# Notes on a Minibinder for a Spore Coat Protein U Domain

The target is the spore coat protein U domain-containing protein from an Alphaproteobacteria bacterium.

Target sequence: MRKYFLISTVALMTATNVNAIADSGTVQVKAQVNMVNTMSCSAMDFGTIYLKAGNAFSTLSFDDTFWVETTGDIISYSQPTTSTCTLSGEYDSVGYDLHILGSNGLNIVELNGGTGEEDGESGVSAWIDEIGAQVSTSSGLSMDLYGKLNIPANFTGGSLTGSFTVMIVQ

Starting binder, 77 residues: SERRRRVLDFVRHARDGDELDVDNLFVEIRNGQIVIYFWKRQGDGLADDPLIFIFNADSPSAQKRVDRILDYTAALN

Here is the predicted structure of the unmutated complex.
């Protein structure tokens, strides 16, 4: 029964664009102390990835220093693109906490669009984990988000989509 | 380098609330996250605003990301 789940509809003051999904849901705001309103984010885009048929478990990691690393059976890839989030206003240059709200409230984002196999289980989704950020406050707040794409074995391919919520707290 | 060694040793052994001030970097562990502040050298001093790198300390790639940040920030000096 256990698969990676996409539960992205719970907290919908989302700061992320979802390429294939225009749906929205209810945002729960609780104990908001800072007057941070909305953050405008572009999509985190892993681009096009070419896998060997019958692939082993494979990953593509990237960050905002132009680093890309692959494991497994990735044949080639296009350059990934960070999500860039912006907020207007004035922000202190120190004292940030970053919160990533993915699937099940964890720093894991399950993706729709393809499946593979893990530990003898079929129907396993791809997922993103290890999300990190580069932040600048020189002109409002600007944040670039990056991470690691995980592709199960014997993956079907396809267009992968998902979403997560990011919150930055001073 | 000494900066690289100190930062890598720090993030390997540090706990929440620990901090390291070395050269033009400030590194802290807060709420289970590694936070690295980098002030680019500018004329005789440092830039007013840092670049800030934030990611989970228990991430399998954490040490590698710190290493990449050290290379990246060294190239920006």
């Amino acid at each position: 029964m256990r698969k990676y789940f996409l539960i992205s509809t719970v907290a919908l003051m989302t700061a992320t664009n979802v390429n294939a999904i225009a749906d929205s849901g209810t945002v729960q705001v609780k104990a908001q102390v800072n007057m941070v309103n909305t953050m405008s984010c572009s999509a985190m885009d892993f681009g096009t990835i070419y896998l060997k048929a019958g692939n082993a478990f494979s990953t593509l990691s990237f960050d905002d220093t132009f680093w890309v690393e692959t494991t497994g059976d990735i044949i080639s890839y296009s350059q990934p693109t960070t999500s860039t989030c912006t907020l207007s206003g004035e922000y202190d240059s120190v004292g940030y906490d970053l919160h990533i709200l993915g699937s099940n409230g964890l720093n894991i984002v399950e993706l729709n669009g393809g499946t593979g196999e893990e530990d003898g289980e079929s129907g396993v989704s791809a997922w993103i984990d290890e999300i990190g950020a580069q932040v600048s406050t020189s002109s409002g707040l600007s944040m670039d988000l990056y991470g690691k794409l995980n592709i199960p074995a014997n993956f079907t391919g396809g267009s992968l989509t998902g979403s997560f919520t990011v919150m930055i707290v001073q | 380098s000494e900066r690289r060694r100190r930062v890598l040793d720090f993030v390997r052994h540090a706990r929440d609330g620990d901090e390291l001030d070395v050269d033009n970097l400030f590194v802290e562990i807060r709420n289970g996250q590694i936070v690295i502040y980098f002030w680019k050298r500018q004329g005789d001093g440092l830039a007013d605003d840092p670049l800030i790198f934030i990611f989970n300390a228990d991430s399998p790639s954490a040490q590698k990301r710190v290493d990449r940040i050290l290379d990246y920030t060294a190239a920006l000096n």

Structures and outcomes alike are computed, not measured: everything below is a plausible prediction from a structural model that no experiment has checked.

## Round 1: S61L

The first replacement is S61L, near the start of the binder's second helix. S61 sits against the target's E130 and hydrogen-bonds to it twice over, through its backbone and through its side chain.

The variant is a better predicted binder, so L61 is carried forward. Both hydrogen bonds go, and L61 instead lies against the target's E130 and K148. Nearby, the binder's R65 now also touches E130, while R30 loses its contact with Y96 and K64 its contact with E69. A likely reason is that leucine's larger nonpolar surface covers more of the target here, including the carbon chain of K148.

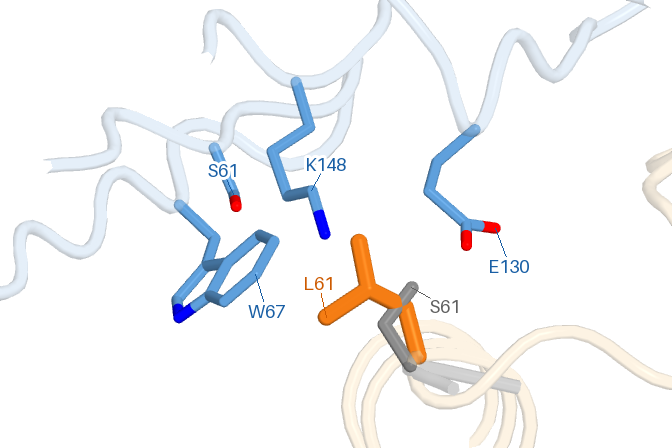
Close-up of S61L, with the old side chain in gray, the new one in orange and the target's S61, W67, E130 and K148 in blue. The close-ups each come from a single predicted structure, whose polar contacts are dashed; some don't hold up in repeat predictions, and the text doesn't count them.

## Round 2: I52W + P60Y

Two replacements arrive together. I52 lies in the binder's fourth strand, where its side chain rests on the target's S93, Y96 and V135 and its backbone pairs with that of V135. P60, in the loop before the second helix, leans on E130.

The double variant is a far poorer predicted binder, and the best design so far stays as it was. Yet W52 keeps Y96, V135 and the backbone pairing, and adds a hydrogen bond to the backbone of S93. Y60 moves from E130 to K148, and the binder's R68 loses its hydrogen bond to the backbone of T65. The contacts do not account for so large a drop; tryptophan's bulk may fit poorly, but the pair cannot be separated.

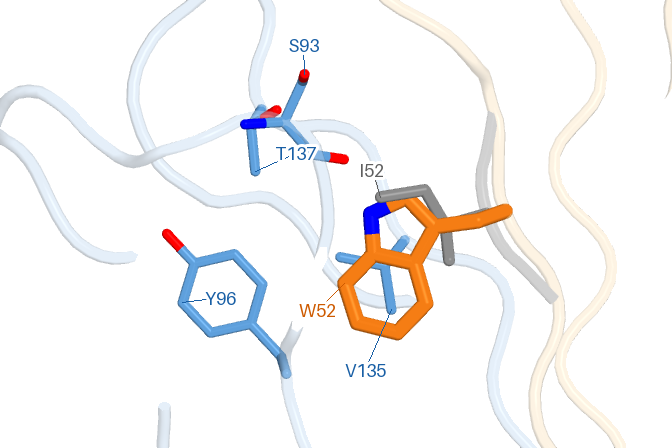
Close-up of I52W with the target's S93, Y96, V135 and T137.

## Round 3: R30K

R30 is in the binder's second strand. It rests on the target's G95 and forms a salt bridge with D97. The replacement, R30K, keeps the positive charge on a slimmer side chain.

The predicted binding is about the same, and R30 is retained. K30 still forms the salt bridge with D97 but no longer rests on G95. The shared charge probably explains why so little changes.

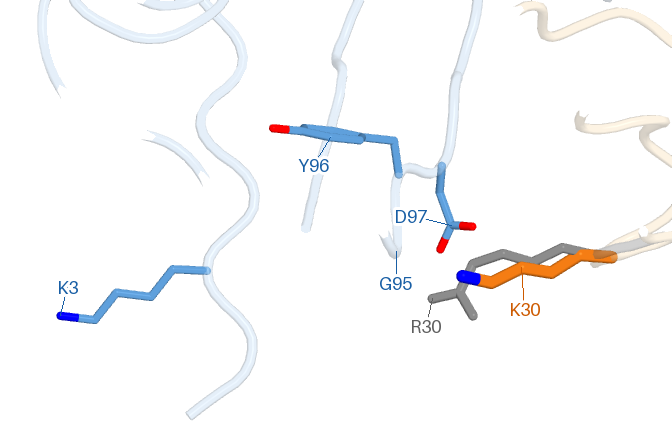
Close-up of R30K with the target's K3, G95, Y96 and D97.

## Round 4: L61Q

This round returns to position 61, where L61 covers part of the target's E130 and K148. L61Q puts a polar side chain of middling length in its place.

The variant is a poorer predicted binder, and L61 stays. Q61 still touches E130 and K148, and even gains a hydrogen bond to the target's own S61. Elsewhere, the binder's K64 picks up E69, but R68 loses both its hydrogen bonds to T65. Perhaps a polar side chain gains less than leucine does from being buried against these neighbors.

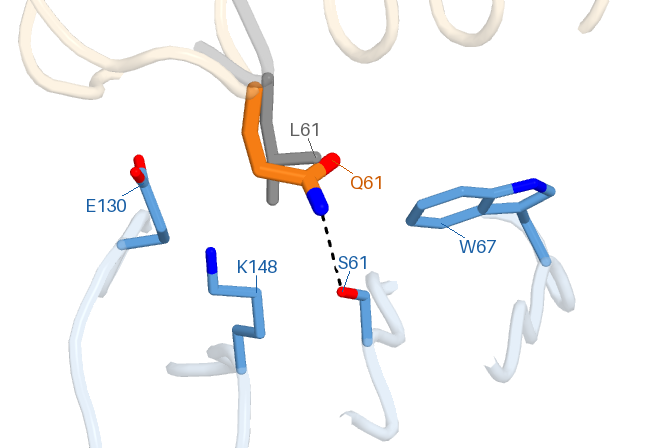
Close-up of L61Q with the target's S61, W67, E130 and K148.

## Round 5: Q33S + F53L

Q33, in the binder's third strand, hydrogen-bonds to the backbone of the target's L98 and rests against that residue. F53, in the fourth strand, lies on Q134. The replacements are Q33S and F53L.

Together they make a far poorer predicted binder, and neither is kept. S33 has no lasting contact with the target, whereas L53 still lies on Q134. K64 gains E69, and R68 loses its hydrogen bond to the backbone of T65. Serine is probably too short to do glutamine's work at L98, though the share owed to each replacement remains unknown.

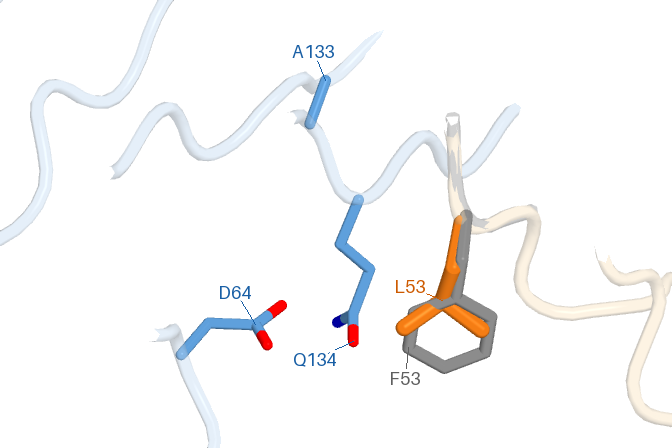
Close-up of F53L with the target's D64, A133 and Q134.

## Round 6: I52P

Position 52 comes up again, this time alone. I52 touches S93, Y96 and V135 on the target, and its backbone pairs with V135. I52P swaps it for proline.

The result is a far poorer predicted binder, so I52 remains. The model does not place this variant reliably on the target, which leaves no new contacts to interpret. A reasonable inference is that proline, whose ring ties up its own backbone nitrogen, disrupts the strand pairing with V135.

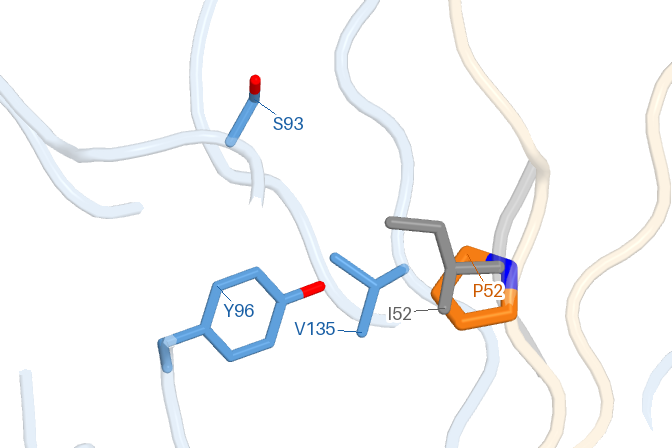
Close-up of I52P with the target's S93, Y96 and V135.

## Round 7: L25Y + R68F

L25, in the binder's second strand, has no lasting contact with the target. R68, in the second helix, hydrogen-bonds to T65 through both that residue's backbone and its side chain, and lies on W67. The replacements are L25Y and R68F.

The pair is a poorer predicted binder and is set aside. Y25 still does not reach the target. F68 keeps W67 but loses both hydrogen bonds to T65. Around it, L61 trades K148 for W67, K64 gains E69, and R65 lets go of E130. Phenylalanine can stack on an aromatic neighbor but cannot replace arginine's polar contacts, which may be the cause; L25Y could also contribute.

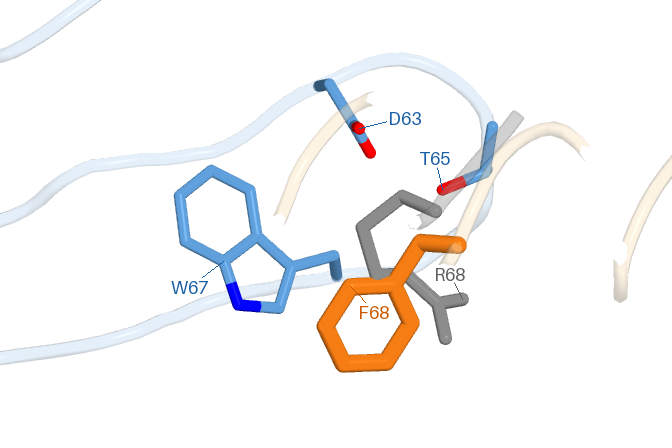
Close-up of R68F with the target's D63, T65 and W67.

## Round 8: R65V

R65, in the binder's second helix, hydrogen-bonds to the backbone of the target's E130 and lies against E130 and Y146. R65V replaces it with a short, uncharged side chain.

This is a far poorer predicted binder, and R65 stays. The variant has no dependable predicted placement, so its contacts cannot be read. Valine can neither make the hydrogen bond nor offer a positive charge near E130, a likely source of the loss.

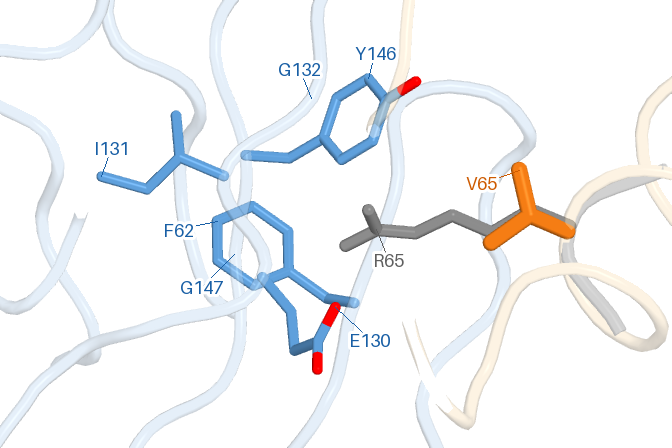
Close-up of R65V, the variant laid onto the earlier design's pose, with the target's F62, E130, I131, G132, Y146 and G147.

## Round 9: Y72Q

Y72 sits further along the second helix and rests on the target's T65. Y72Q exchanges its aromatic ring for a polar chain.

The variant is a poorer predicted binder, and Y72 is kept. Q72 leaves T65 and hydrogen-bonds to Q134. The binder's R68 gains a salt bridge with D63 but loses its hydrogen bond to the backbone of T65. The new polar contacts seem not to make up for the ring's lost surface.

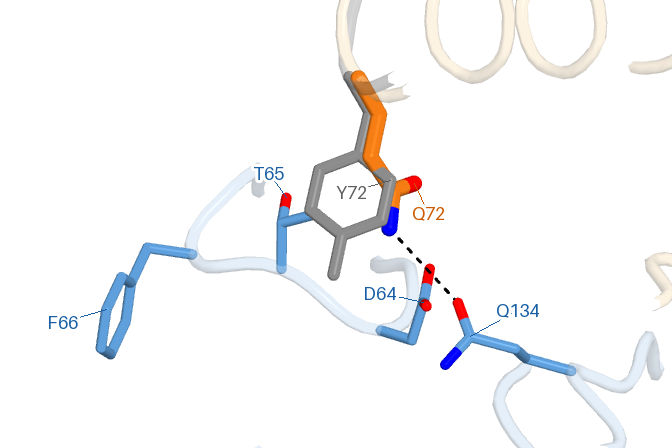
Close-up of Y72Q with the target's D64, T65, F66 and Q134.

## Round 10: Y37L + I52Y

Y37, in the third strand, rests on the target's V94 and hydrogen-bonds to the backbone of G95. I52 still covers S93, Y96 and V135 and pairs with V135 through its backbone. The replacements are Y37L and I52Y.

The double variant is a far poorer predicted binder, and the best design so far is unchanged. L37 keeps V94 but loses the hydrogen bond to G95. Y52 touches V94, Y96 and V135, keeps the backbone pairing, and adds a hydrogen bond to the backbone of Y96; I54 gains D97 and A133. The lost hydrogen bond at position 37 may matter, but it cannot be told apart from the effect of a bulkier residue 52.

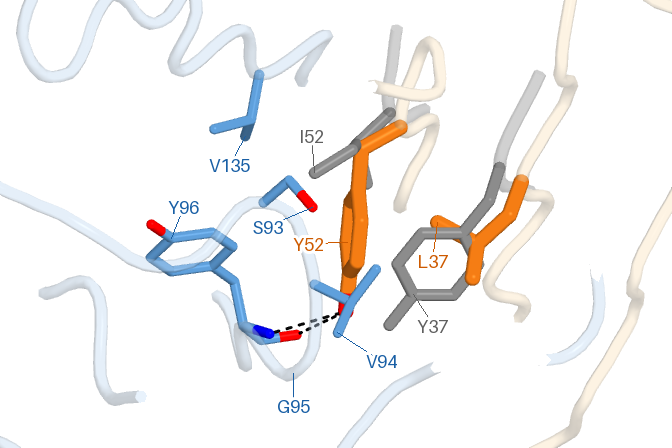
Close-up of I52Y and Y37L with the target's S93, V94, G95, Y96 and V135.

## Round 11: L51R + F53N

Both residues are in the binder's fourth strand. L51 only grazes the target's Q134, V135 and S136, while F53 lies on Q134. The replacements, L51R and F53N, bring in a positive charge and a compact polar side chain.

The pair is a better predicted binder, and both replacements are carried forward. R51 forms a salt bridge with D64 and lies on Q134. N53 also stays on Q134 and hydrogen-bonds to D64 and Y146. Polar and charged partners for D64 probably help, though nothing here shows how much each replacement adds.

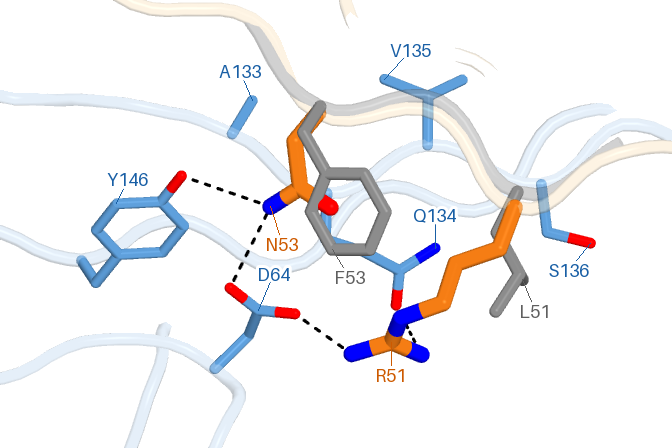
Close-up of F53N and L51R with the target's D64, A133, Q134, V135, S136 and Y146.

## Round 12: V35I + Y72I

V35, in the third strand, makes only slight contact with the target's Y96. Y72 rests on T65. The replacements are V35I and Y72I.

This variant is a poorer predicted binder, and neither replacement is kept. I35 touches Y96 as lightly as before, I72 still rests on T65, and R68 gains a salt bridge with D63. The listed contacts therefore give no clear explanation. Losing the aromatic ring at position 72 is one possibility, but V35I is not excluded.

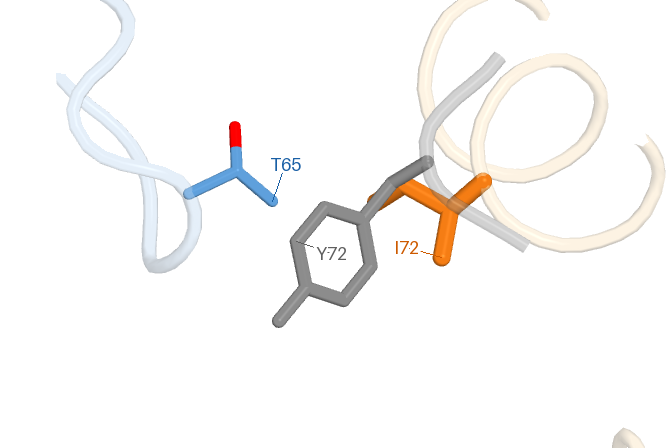
Close-up of Y72I with the target's T65.

## Round 13: Y37F

Y37 rests on the target's V94 and hydrogen-bonds to the backbone of G95. Y37F removes only the hydroxyl group and leaves the ring.

The outcome is a poorer predicted binder, and Y37 stays. F37 keeps V94 but loses the hydrogen bond to G95. Further away, R51 loses D64 and N53 loses both D64 and Y146, while R68 gains a salt bridge with D63 and Y72 a hydrogen bond to Q134. As this replacement stands alone, the missing hydroxyl is the likely starting point.

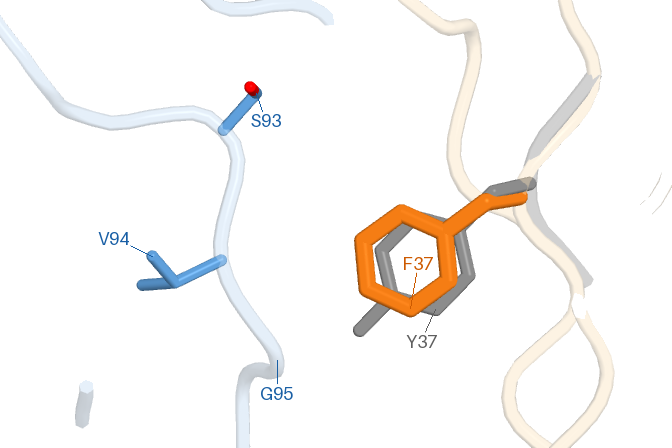
Close-up of Y37F with the target's S93, V94 and G95.

## Round 14: P50F + R65N

P50, in the loop leading into the fourth strand, rests on the target's S93. R65 hydrogen-bonds to the backbone of E130 and lies against E130 and Y146. The replacements are P50F and R65N.

Together they give a far poorer predicted binder, and the best design so far stands. The model again gives no trustworthy placement, so new contacts cannot be described. Asparagine is shorter than arginine and uncharged, which probably hurts beside E130, but P50F may share the blame.

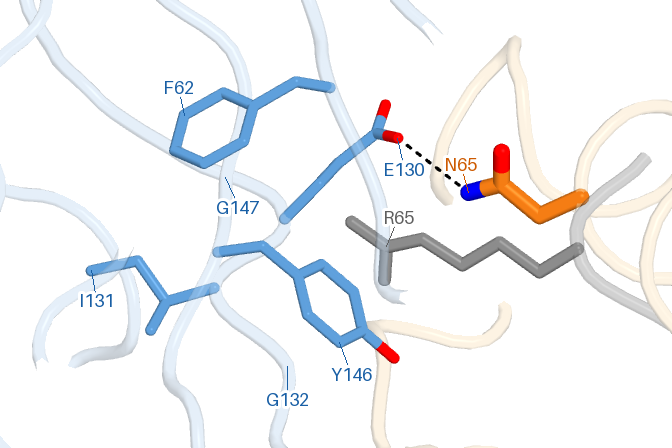
Close-up of R65N with the target's F62, E130, I131, G132, Y146 and G147.

## Round 15: R68K

R68 now hydrogen-bonds to the side chain of the target's T65 and lies on W67. R68K keeps the charge and changes the group that carries it.

The predicted binding is about the same, and R68 is retained. K68 still lies on W67 but loses the hydrogen bond to T65, while the binder's Y72 gains contact with F66. Keeping a long, positively charged side chain over W67 may be enough here.

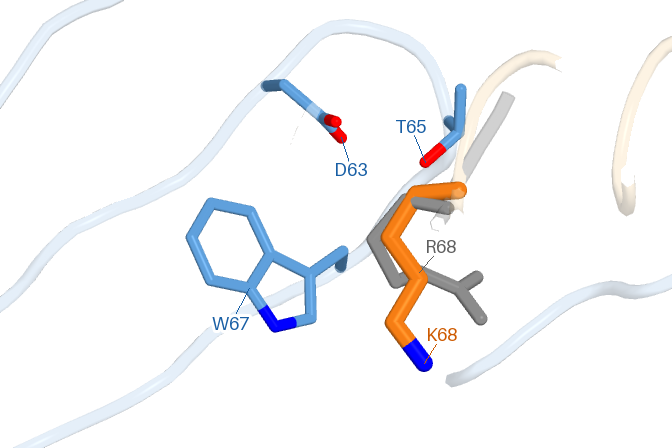
Close-up of R68K with the target's D63, T65 and W67.

## The final design

The overall best is the design from round 11, which carries S61L, L51R and F53N. It is a far better predicted binder than the start.

Final binder: SERRRRVLDFVRHARDGDELDVDNLFVEIRNGQIVIYFWKRQGDGLADDPRINIFNADSPLAQKRVDRILDYTAALN

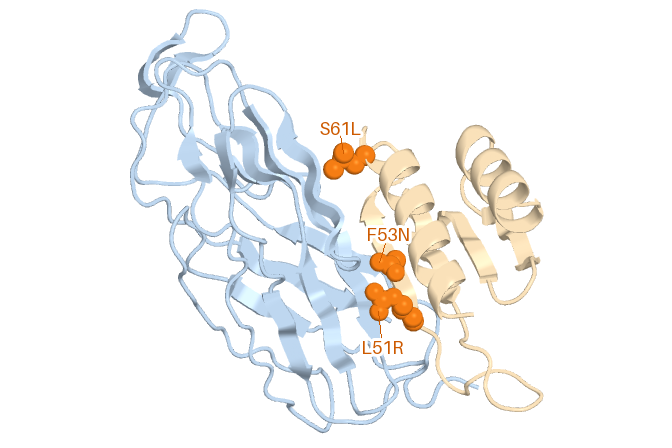
The whole final complex, with the target in pale blue, the binder in pale orange and the side chains that differ from the start as orange spheres.

## What this target wants from a binder

The predictions favor a fourth strand that pairs with the target's edge at A133 and V135. At position 52, isoleucine is preferred. Proline alone is predicted to be very damaging, and tryptophan and tyrosine each appear in far poorer pairs. On either side, R51 and N53 suit D64 as a pair.

Y37 needs both its ring, over V94, and its hydroxyl, for the backbone of G95. Q33 is best left alone, although its replacement was tested only alongside another.

On the second helix, position 61 favors leucine over serine or glutamine. R65 should stay arginine beside E130: valine alone is far poorer, and asparagine fails in company with P50F. Position 68 accepts arginine or lysine over W67, and phenylalanine looks worse, with some doubt because L25Y came with it. Y72 should keep its aromatic ring: glutamine is poorer alone, isoleucine in a pair. At position 30, either arginine or lysine can answer D97.

Above all, avoid breaking the strand pairing, removing positive charge beside E130, or judging a replacement by its contact count: several variants gain contacts and are still predicted to bind less well.